# Mutations in an antibody Fv designed against a YheU family protein

The target was a YheU family protein from Planctomycetota, possibly a single domain of it, and the binder was an antibody Fv.

Target sequence: MKIPHTQVSAEALRAIVEEFVTRDGTDYTHVAQRISDVYGLLKTGDAELHFDAETNSCNIVMRST

Starting heavy (VH) and light (VL) chains: VH: EVKLVESGGDLVKPGGSLKLSCAASGFTFSSYLMSWVRQTPDKRLEWVATINRDGSNTYYPDSVKGRFTISRDNAKNTLYLQMSSLKSEDTAMYYCARDAKGKAFVYAYWGQGTTVTVSS VL: DIELTQSPSSLTVTAGEKVTMSCKSSQSLYDEVIRKNELTWYQQKPGQPPKLLIYWASNRHSGVPDRFTGSGSGRDFTLTISSVQAEDLAVYYCQNDETLPITFGAGTKLELK

Backbone model:
């Protein structure tokens, strides 16, 4: 199921985006910039939130054309 | 056996407040998204609210956003709906619903409902 | 918001007849991530809550008789009852579960002669 990012509280959206940018654990040096970039992608519609029923969590998915 | 039992429905005046409860049994309550869905007198179904497993995320349609608050107490296996600023269009049978396992927003189990009437 | 249009609003049929009802969505319900059409059907008998019938447009929920068939994709969906039984007297609702807000069709009422 697709979750519009506007249907999620600011606090919850931040937690989803923070998990996304840090999940691989390979580079924390630019976390603030990566968070800002993901917010930009959600705003333009180039990324979206998708609820994964298997993990019961929201994932950020890059939108394909 | 999965059971959902709603309570707290009543007759209230416009602008009033009411808190609904849903007692859950027969499954691990904390493992499921829970929802409120209402059925108006004309038999239309309307989604009202959804809460995730630990209560950290809640979702509402614009028609109730800011007036209704869904919450859960996983220690008591109970789902709640706090309603305020009630309007006549909130008159409905209110159902507690649980998702199908592995399928968000597919309502596999429903309670029998509790009736809310908003009338002057 | 996704609007679901169900037709007809009501049907009257004889037991044993085949019944077909339609649910049309204002937007595609195909989810490209899970590769499923996120359209759900419910049955509601008089005086009872809704009961899950079909999920992902065509998958019968556990315990649902195989005379119930869901079909369609994208924006156009069909529920078919191959041989209507007396216990099938109900209102049938379709639901969007592709995106928020969750929305339902107005229902198709099935009556027996």

The site on the target comprised loop residues (Met1 to Pro4, Val8, Ala53), helical residues (Thr6, Gln7, Ala12) and strand residues (His50, Phe51, Asn56, Cys58, Val61). Binder residues are labelled heavy or light and numbered sequentially along each chain, and unlabelled residues are the target's. All structures and binding outcomes were computed predictions, and none came from an assay. Each trial was compared with the parent sequence, the best design up to that point.

Trial 1. Light Asp97 and light Glu98, in CDR-L3, were both mutated to Tyr. The starting design had no reliable placement on the target, so neither had assignable contacts. The change was predicted to be about neutral for binding. Exchanging these acids for aromatic rings left the placement unresolved, and the parent sequence was kept.

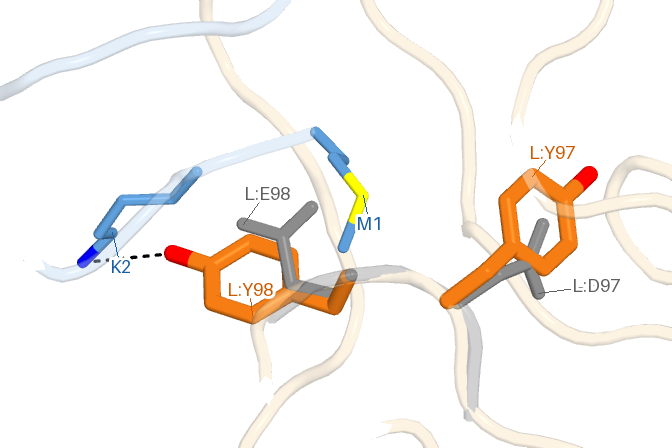
Light Asp97 to Tyr and light Glu98 to Tyr with target Met1 and Lys2, showing old side chains in gray, new ones in orange and target residues in blue. The close-ups each come from a single predicted structure, whose polar contacts are dashed; only those that persist from model to model count as bonds in the text.

Trial 2. Heavy Thr58 to Ala, in CDR-H2, was combined with heavy Phe105 to Asp, in CDR-H3, again at positions without defined contacts. The predicted effect on binding was negative. The variant also lacked a dependable pose, so no contact explained the decline.

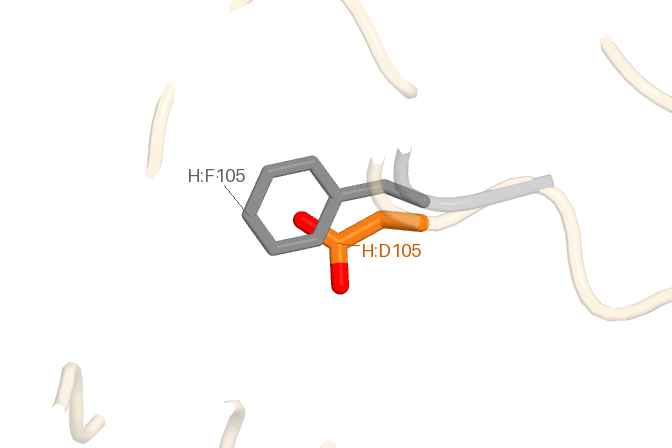
Heavy Phe105 to Asp, with the old binder laid onto the new pose and no target residue near enough to draw.

Trial 3. Heavy Arg53 to Asp, in CDR-H2, was paired with light Glu98 to Gln, neither original residue having a known partner. Predicted affinity rose sharply, and the variant became the parent sequence. A defined pose emerged, in which heavy Asp53 hydrogen-bonded to and packed against Asn56, while light Gln98 made a backbone-to-backbone hydrogen bond with Lys2. A short carboxylate may have suited the Asn56 amide better than a long, positive arginine, although the mutations could not be credited separately.

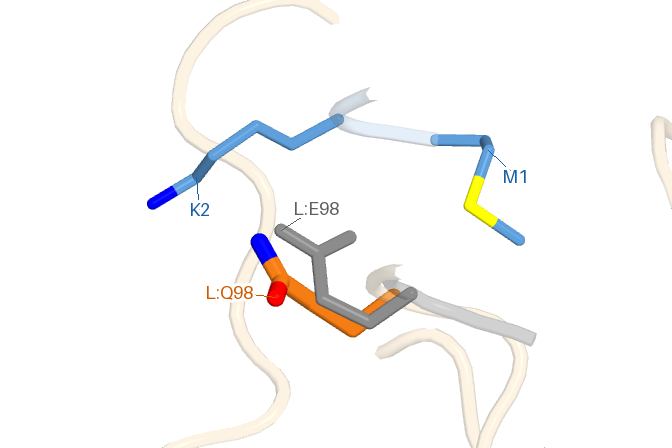
Light Glu98 to Gln with target Met1 and Lys2.

Trial 4. Heavy Leu33, in CDR-H1, was mutated to Trp and heavy Asn57, in CDR-H2, to Leu. The leucine had packed against Phe51 and Asn56, and the asparagine had only grazed Ala12. Introducing the pair greatly decreased predicted affinity. The model could no longer place the binder reliably, possibly because the bulky indole did not fit beside Phe51.

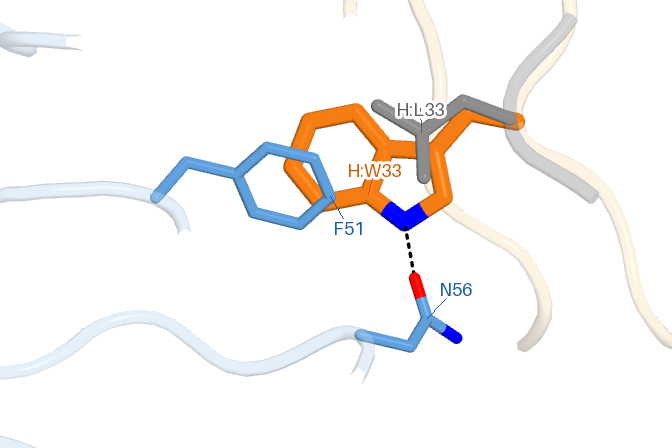
Heavy Leu33 to Trp with target Phe51 and Asn56.

Trial 5. Heavy Leu33 to Trp was next combined with heavy Tyr59 to Leu, in CDR-H2, where the tyrosine had rested on Gln7 and Val8. In the model, the binder appeared much worse at binding the target. The pose again became uncertain. The tryptophan, shared with trial 4, was the likelier cause, though it was never tested alone.

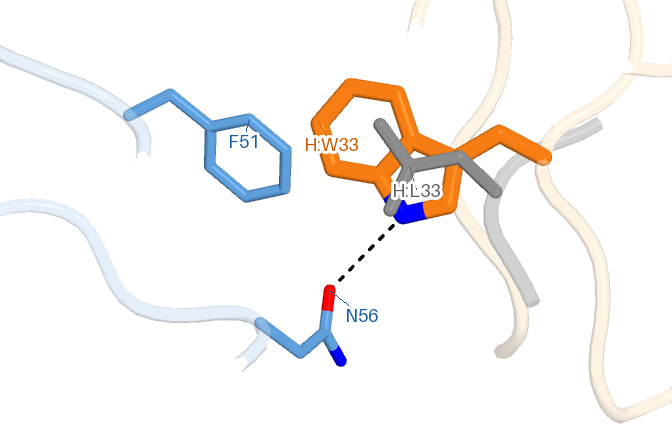
Heavy Leu33 to Trp with target Phe51 and Asn56.

Trial 6. Heavy Leu33 to Tyr and heavy Tyr59 to Asn replaced the same residues, which contacted Phe51 and Asn56, and Gln7 and Val8, respectively. The mutations rendered the modelled binder far less sticky toward the target, and no clear pose remained. Every aromatic tried at heavy position 33 had accompanied a steep loss, suggesting limited room, but the small, polar asparagine may also have given up useful packing.

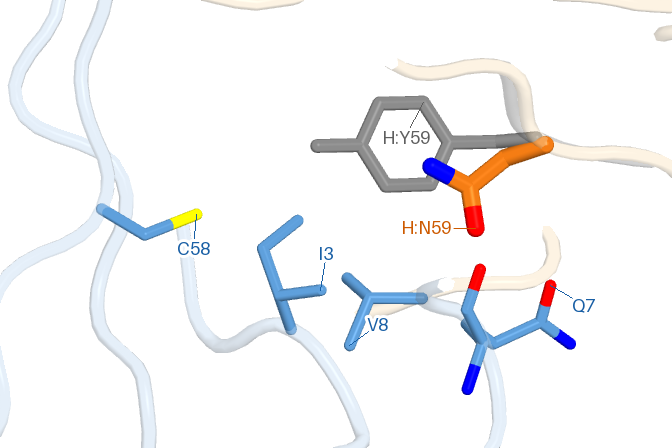
Heavy Tyr59 to Asn, with the variant laid onto the earlier design's pose, beside target Ile3, Gln7, Val8 and Cys58.

Trial 7. Heavy Phe105, which lay against Met1, and light Leu100, a CDR-L3 residue contacting Met1, Ile3, Pro4 and Gln7, were both mutated to Ile. The prediction was a much worse binder, with no dependable placement. Both positions stayed hydrophobic, so shape probably mattered: isoleucine branches close to the backbone and may have fitted the target's N-terminus poorly.

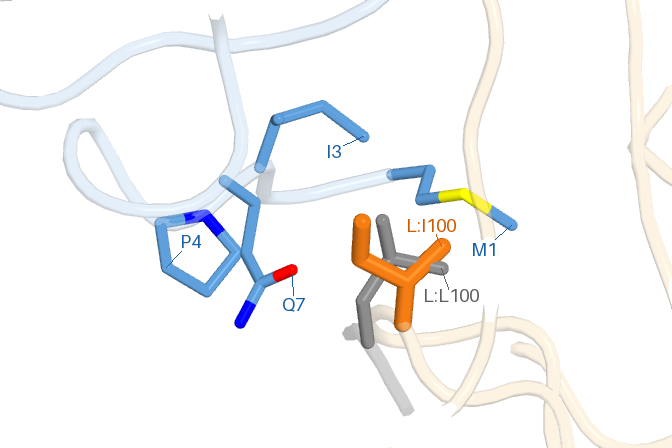
Light Leu100 to Ile with target Met1, Ile3, Pro4 and Gln7.

Trial 8. Heavy Asn57, marginally in contact with Ala12, and heavy Tyr59, on Gln7 and Val8, were both mutated to Leu. The predicted effect on binding was positive, and this variant became the parent sequence. Heavy Leu57 packed against Val8 and Phe51, and heavy Leu59 against Ile3. Heavy Asn52 also gained a hydrogen bond to the Asn56 backbone, and heavy Phe105 reached Phe51. Together the leucines seemed to match this nonpolar patch better, which pointed further to the tryptophan as the liability in trials 4 and 5.

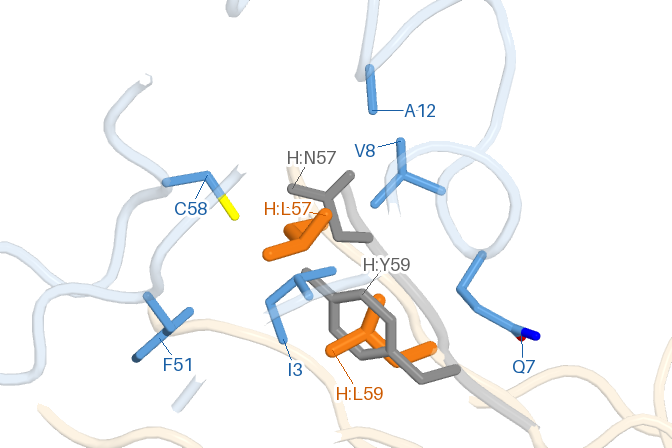
Heavy Asn57 to Leu and heavy Tyr59 to Leu with target Ile3, Gln7, Val8, Ala12, Phe51 and Cys58.

Trial 9. Light Asp31 to Tyr, in CDR-L1, was paired with light Asp97 to Ile. The former aspartate had hydrogen-bonded to the Met1 backbone and to His50, also packing on the histidine, while the latter only brushed Met1. Predicted affinity fell steeply. The tyrosine kept those interactions and both new residues packed against Met1, but light Val33 lost His50 and Val61, and heavy Ser31 lost its backbone hydrogen bond to Asn56. Added bulk at Met1 may have displaced the binder elsewhere.

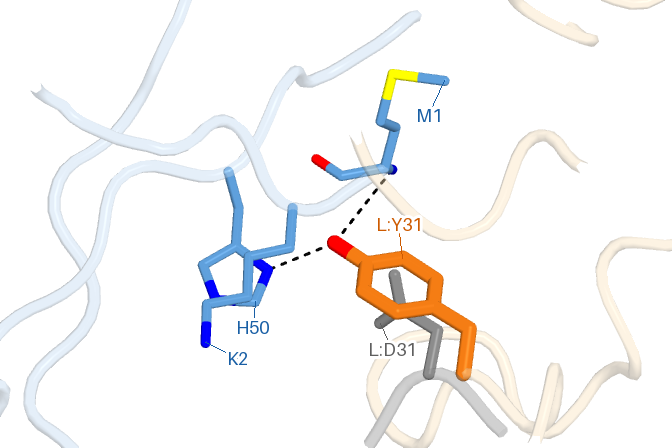
Light Asp31 to Tyr with target Met1, Lys2 and His50.

Trial 10. Heavy Leu59, on Ile3, was returned to Tyr, and light Gln98, backbone-bonded to Lys2, to Glu. These reversions greatly decreased predicted affinity. The tyrosine contacted Ile3 and Val8 and the Lys2 bond persisted, but heavy Leu57 and heavy Phe105 both lost Phe51, and heavy Asn52 lost its bond to Asn56. The larger ring may have held the heavy chain away from Phe51, though the restored charge could also have contributed.

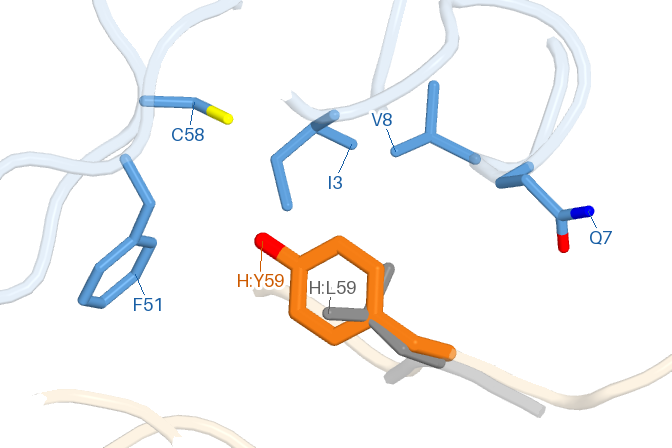
Heavy Leu59 to Tyr with target Ile3, Gln7, Val8, Phe51 and Cys58.

Trial 11. Heavy Leu59 to Arg replaced the residue against Ile3, and heavy Gly102 to Ala altered a CDR-H3 residue in faint contact with Ala53. The modelled binder appeared far worse at binding and had no settled pose. A charge beside nonpolar Ile3 was plausibly unfavorable, and losing glycine may have restricted the loop.

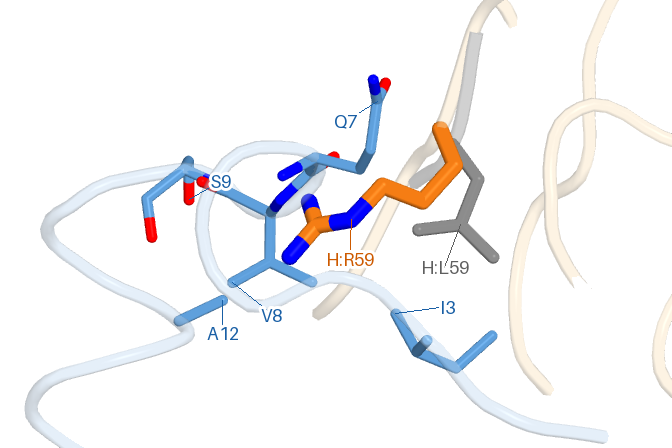
Heavy Leu59 to Arg, with the variant laid onto the earlier design's pose, beside target Ile3, Gln7, Val8, Ser9 and Ala12.

Trial 12. Heavy Asn52, the CDR-H2 residue bonded to the Asn56 backbone, was mutated to Gly, and heavy Phe105, against Met1 and Phe51, to Ile. The pair made the binder far less sticky in the prediction. The isoleucine retained both partners and light Leu100 gained a backbone bond with Lys2, but the glycine held no stable contact. Heavy Asp53 also stopped packing on Asn56, and heavy Ala104 on Phe51. Removing the amide and shrinking the ring probably loosened this region.

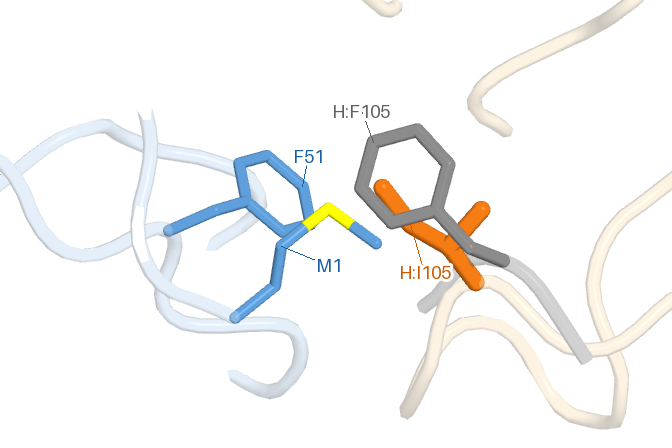
Heavy Phe105 to Ile with target Met1 and Phe51.

Trial 13. Heavy Lys103 to Tyr changed a CDR-H3 residue that skimmed Ala53, and light Asp31 to Glu lengthened the acid bonded to Met1 and His50. The prediction was a worse binder. The tyrosine remained peripheral, while the glutamate lost the hydrogen bonds and only grazed His50 and Arg63. Heavy Asp53 gained a backbone bond to Asn56 and heavy Phe105 reached Ile3, but heavy Ser31 lost its Asn56 bond and light Val33 left His50. With charge conserved at light position 31, the extra methylene probably misplaced the carboxylate.

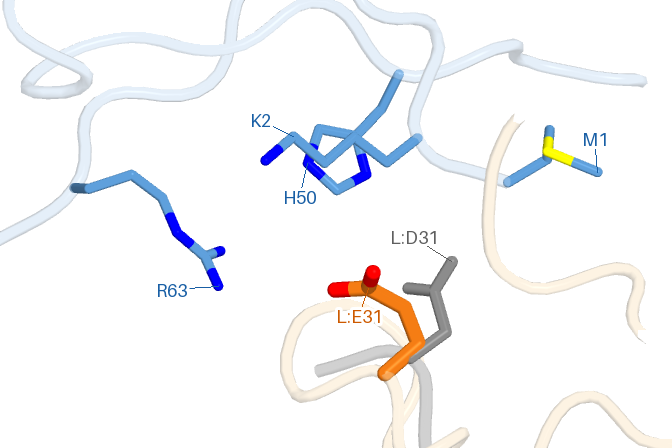
Light Asp31 to Glu with target Met1, Lys2, His50 and Arg63.

Trial 14. Heavy Asp53, bonded to Asn56, was mutated to Phe, and heavy Leu57, against Val8 and Phe51, was returned to Asn. The predicted effect was strongly negative, and the pose became indeterminate. Heavy Asn57 had been compatible with a defined pose in trial 3, so suspicion fell more on the phenylalanine, whose ring could not replace the hydrogen bond.

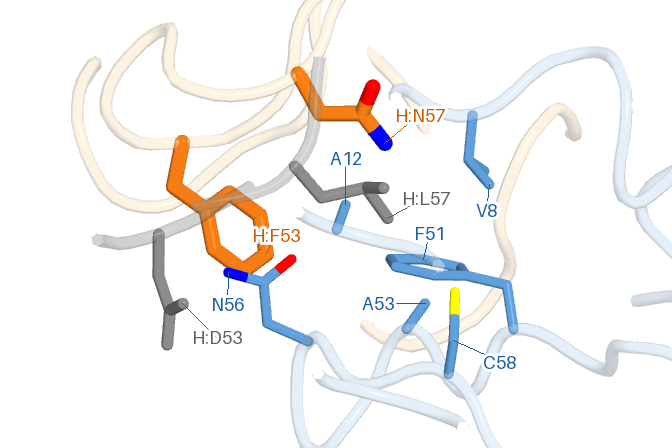
Heavy Asp53 to Phe and heavy Leu57 to Asn with target Val8, Ala12, Phe51, Ala53, Asn56 and Cys58.

Trial 15. Heavy Leu57 to Val shortened the residue on Val8 and Phe51, and light Gln98 to Leu changed the one backbone-bonded to Lys2. Computed affinity fell markedly, and no trustworthy pose was obtained. Valine may have been too short to reach both partners. The Lys2 bond did not use the glutamine side chain, so contacts did not explain any role of the new leucine.

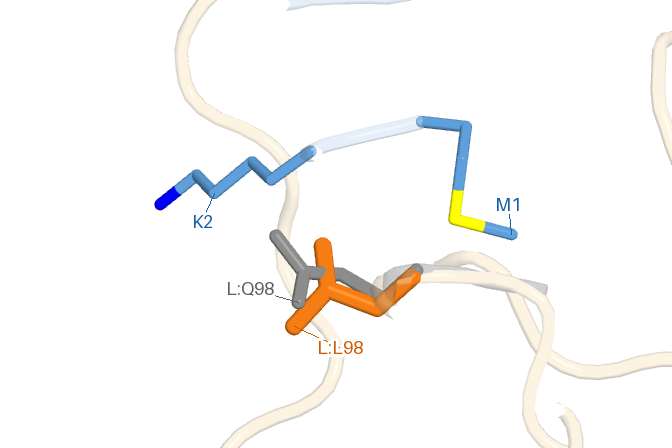
Light Gln98 to Leu with target Met1 and Lys2.

Trial 16. Light Leu100 to Ile was combined with light Ile102 to Thr, both in CDR-L3. Both original residues had packed against Met1, and the leucine also against Ile3 and Pro4. The mutations decreased predicted affinity. Light Ile100 kept Met1 and gained a backbone bond with Lys2 but lost Ile3 and Pro4, the threonine scarcely reached Met1, and heavy Phe105 lost Phe51. Reduced hydrophobic cover of the N-terminus was the likely cost.

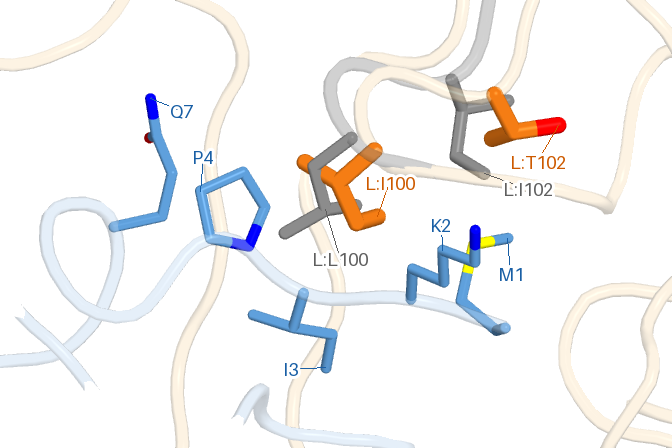
Light Leu100 to Ile and light Ile102 to Thr with target Met1, Lys2, Ile3, Pro4 and Gln7.

Trial 17. Heavy Asn52, bonded to the Asn56 backbone, was mutated to Gln, and light Asp97, lightly touching Met1, to Pro. In the model, the binder appeared much worse at binding and could not be positioned reliably. The longer amide may have overshot its partner, or proline may have distorted CDR-L3.

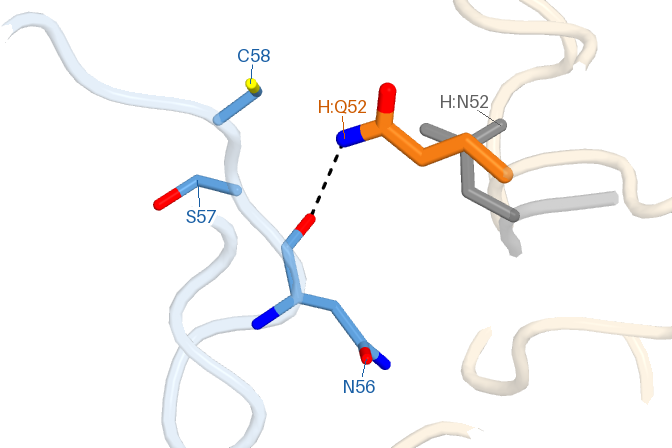
Heavy Asn52 to Gln with target Asn56, Ser57 and Cys58.

The best design was that of trial 8, carrying heavy Arg53 to Asp, heavy Asn57 to Leu, heavy Tyr59 to Leu and light Glu98 to Gln. It was predicted to bind far better than the starting design, with moderate confidence in the interface.

Final sequences: VH: EVKLVESGGDLVKPGGSLKLSCAASGFTFSSYLMSWVRQTPDKRLEWVATINDDGSLTLYPDSVKGRFTISRDNAKNTLYLQMSSLKSEDTAMYYCARDAKGKAFVYAYWGQGTTVTVSS VL: DIELTQSPSSLTVTAGEKVTMSCKSSQSLYDEVIRKNELTWYQQKPGQPPKLLIYWASNRHSGVPDRFTGSGSGRDFTLTISSVQAEDLAVYYCQNDQTLPITFGAGTKLELK

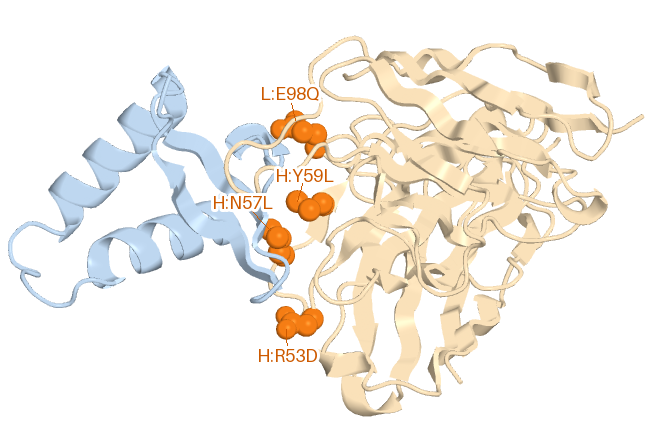
The final complex, with the target in pale blue, the binder in pale orange and side chains that differ from the start as orange spheres.

The predictions favored closely fitted hydrophobic side chains over two adjoining regions. Phe51, Val8 and Ile3 were met by leucines at heavy positions 33, 57 and 59, with heavy Ala104 and heavy Phe105 also on Phe51. Met1 was covered by heavy Phe105, light Ile102 and light Leu100, the last extending to Ile3 and Pro4, while light Val33 covered His50 and Val61.

At the polar contacts, the predictions favored short side chains: heavy Asn52 and heavy Asp53 at Asn56, and light Asp31 at Met1 and His50. Light Gln98 held Lys2 through the backbone. Further hydrogen bonds, from residues never mutated, joined heavy Ser31 to Asn56, heavy framework Lys65 to Gln7, light Glu38 to Met1 and light Thr99 to Lys2.

Because mutations came in pairs, individual preferences remained inferences. On that basis, the predictions favored avoiding aromatics at heavy positions 33 and 53, bulk or charge at heavy position 59, beta-branched replacements for heavy Leu57, heavy Phe105 or light Leu100, and changes in side-chain length at heavy Asn52 or light Asp31.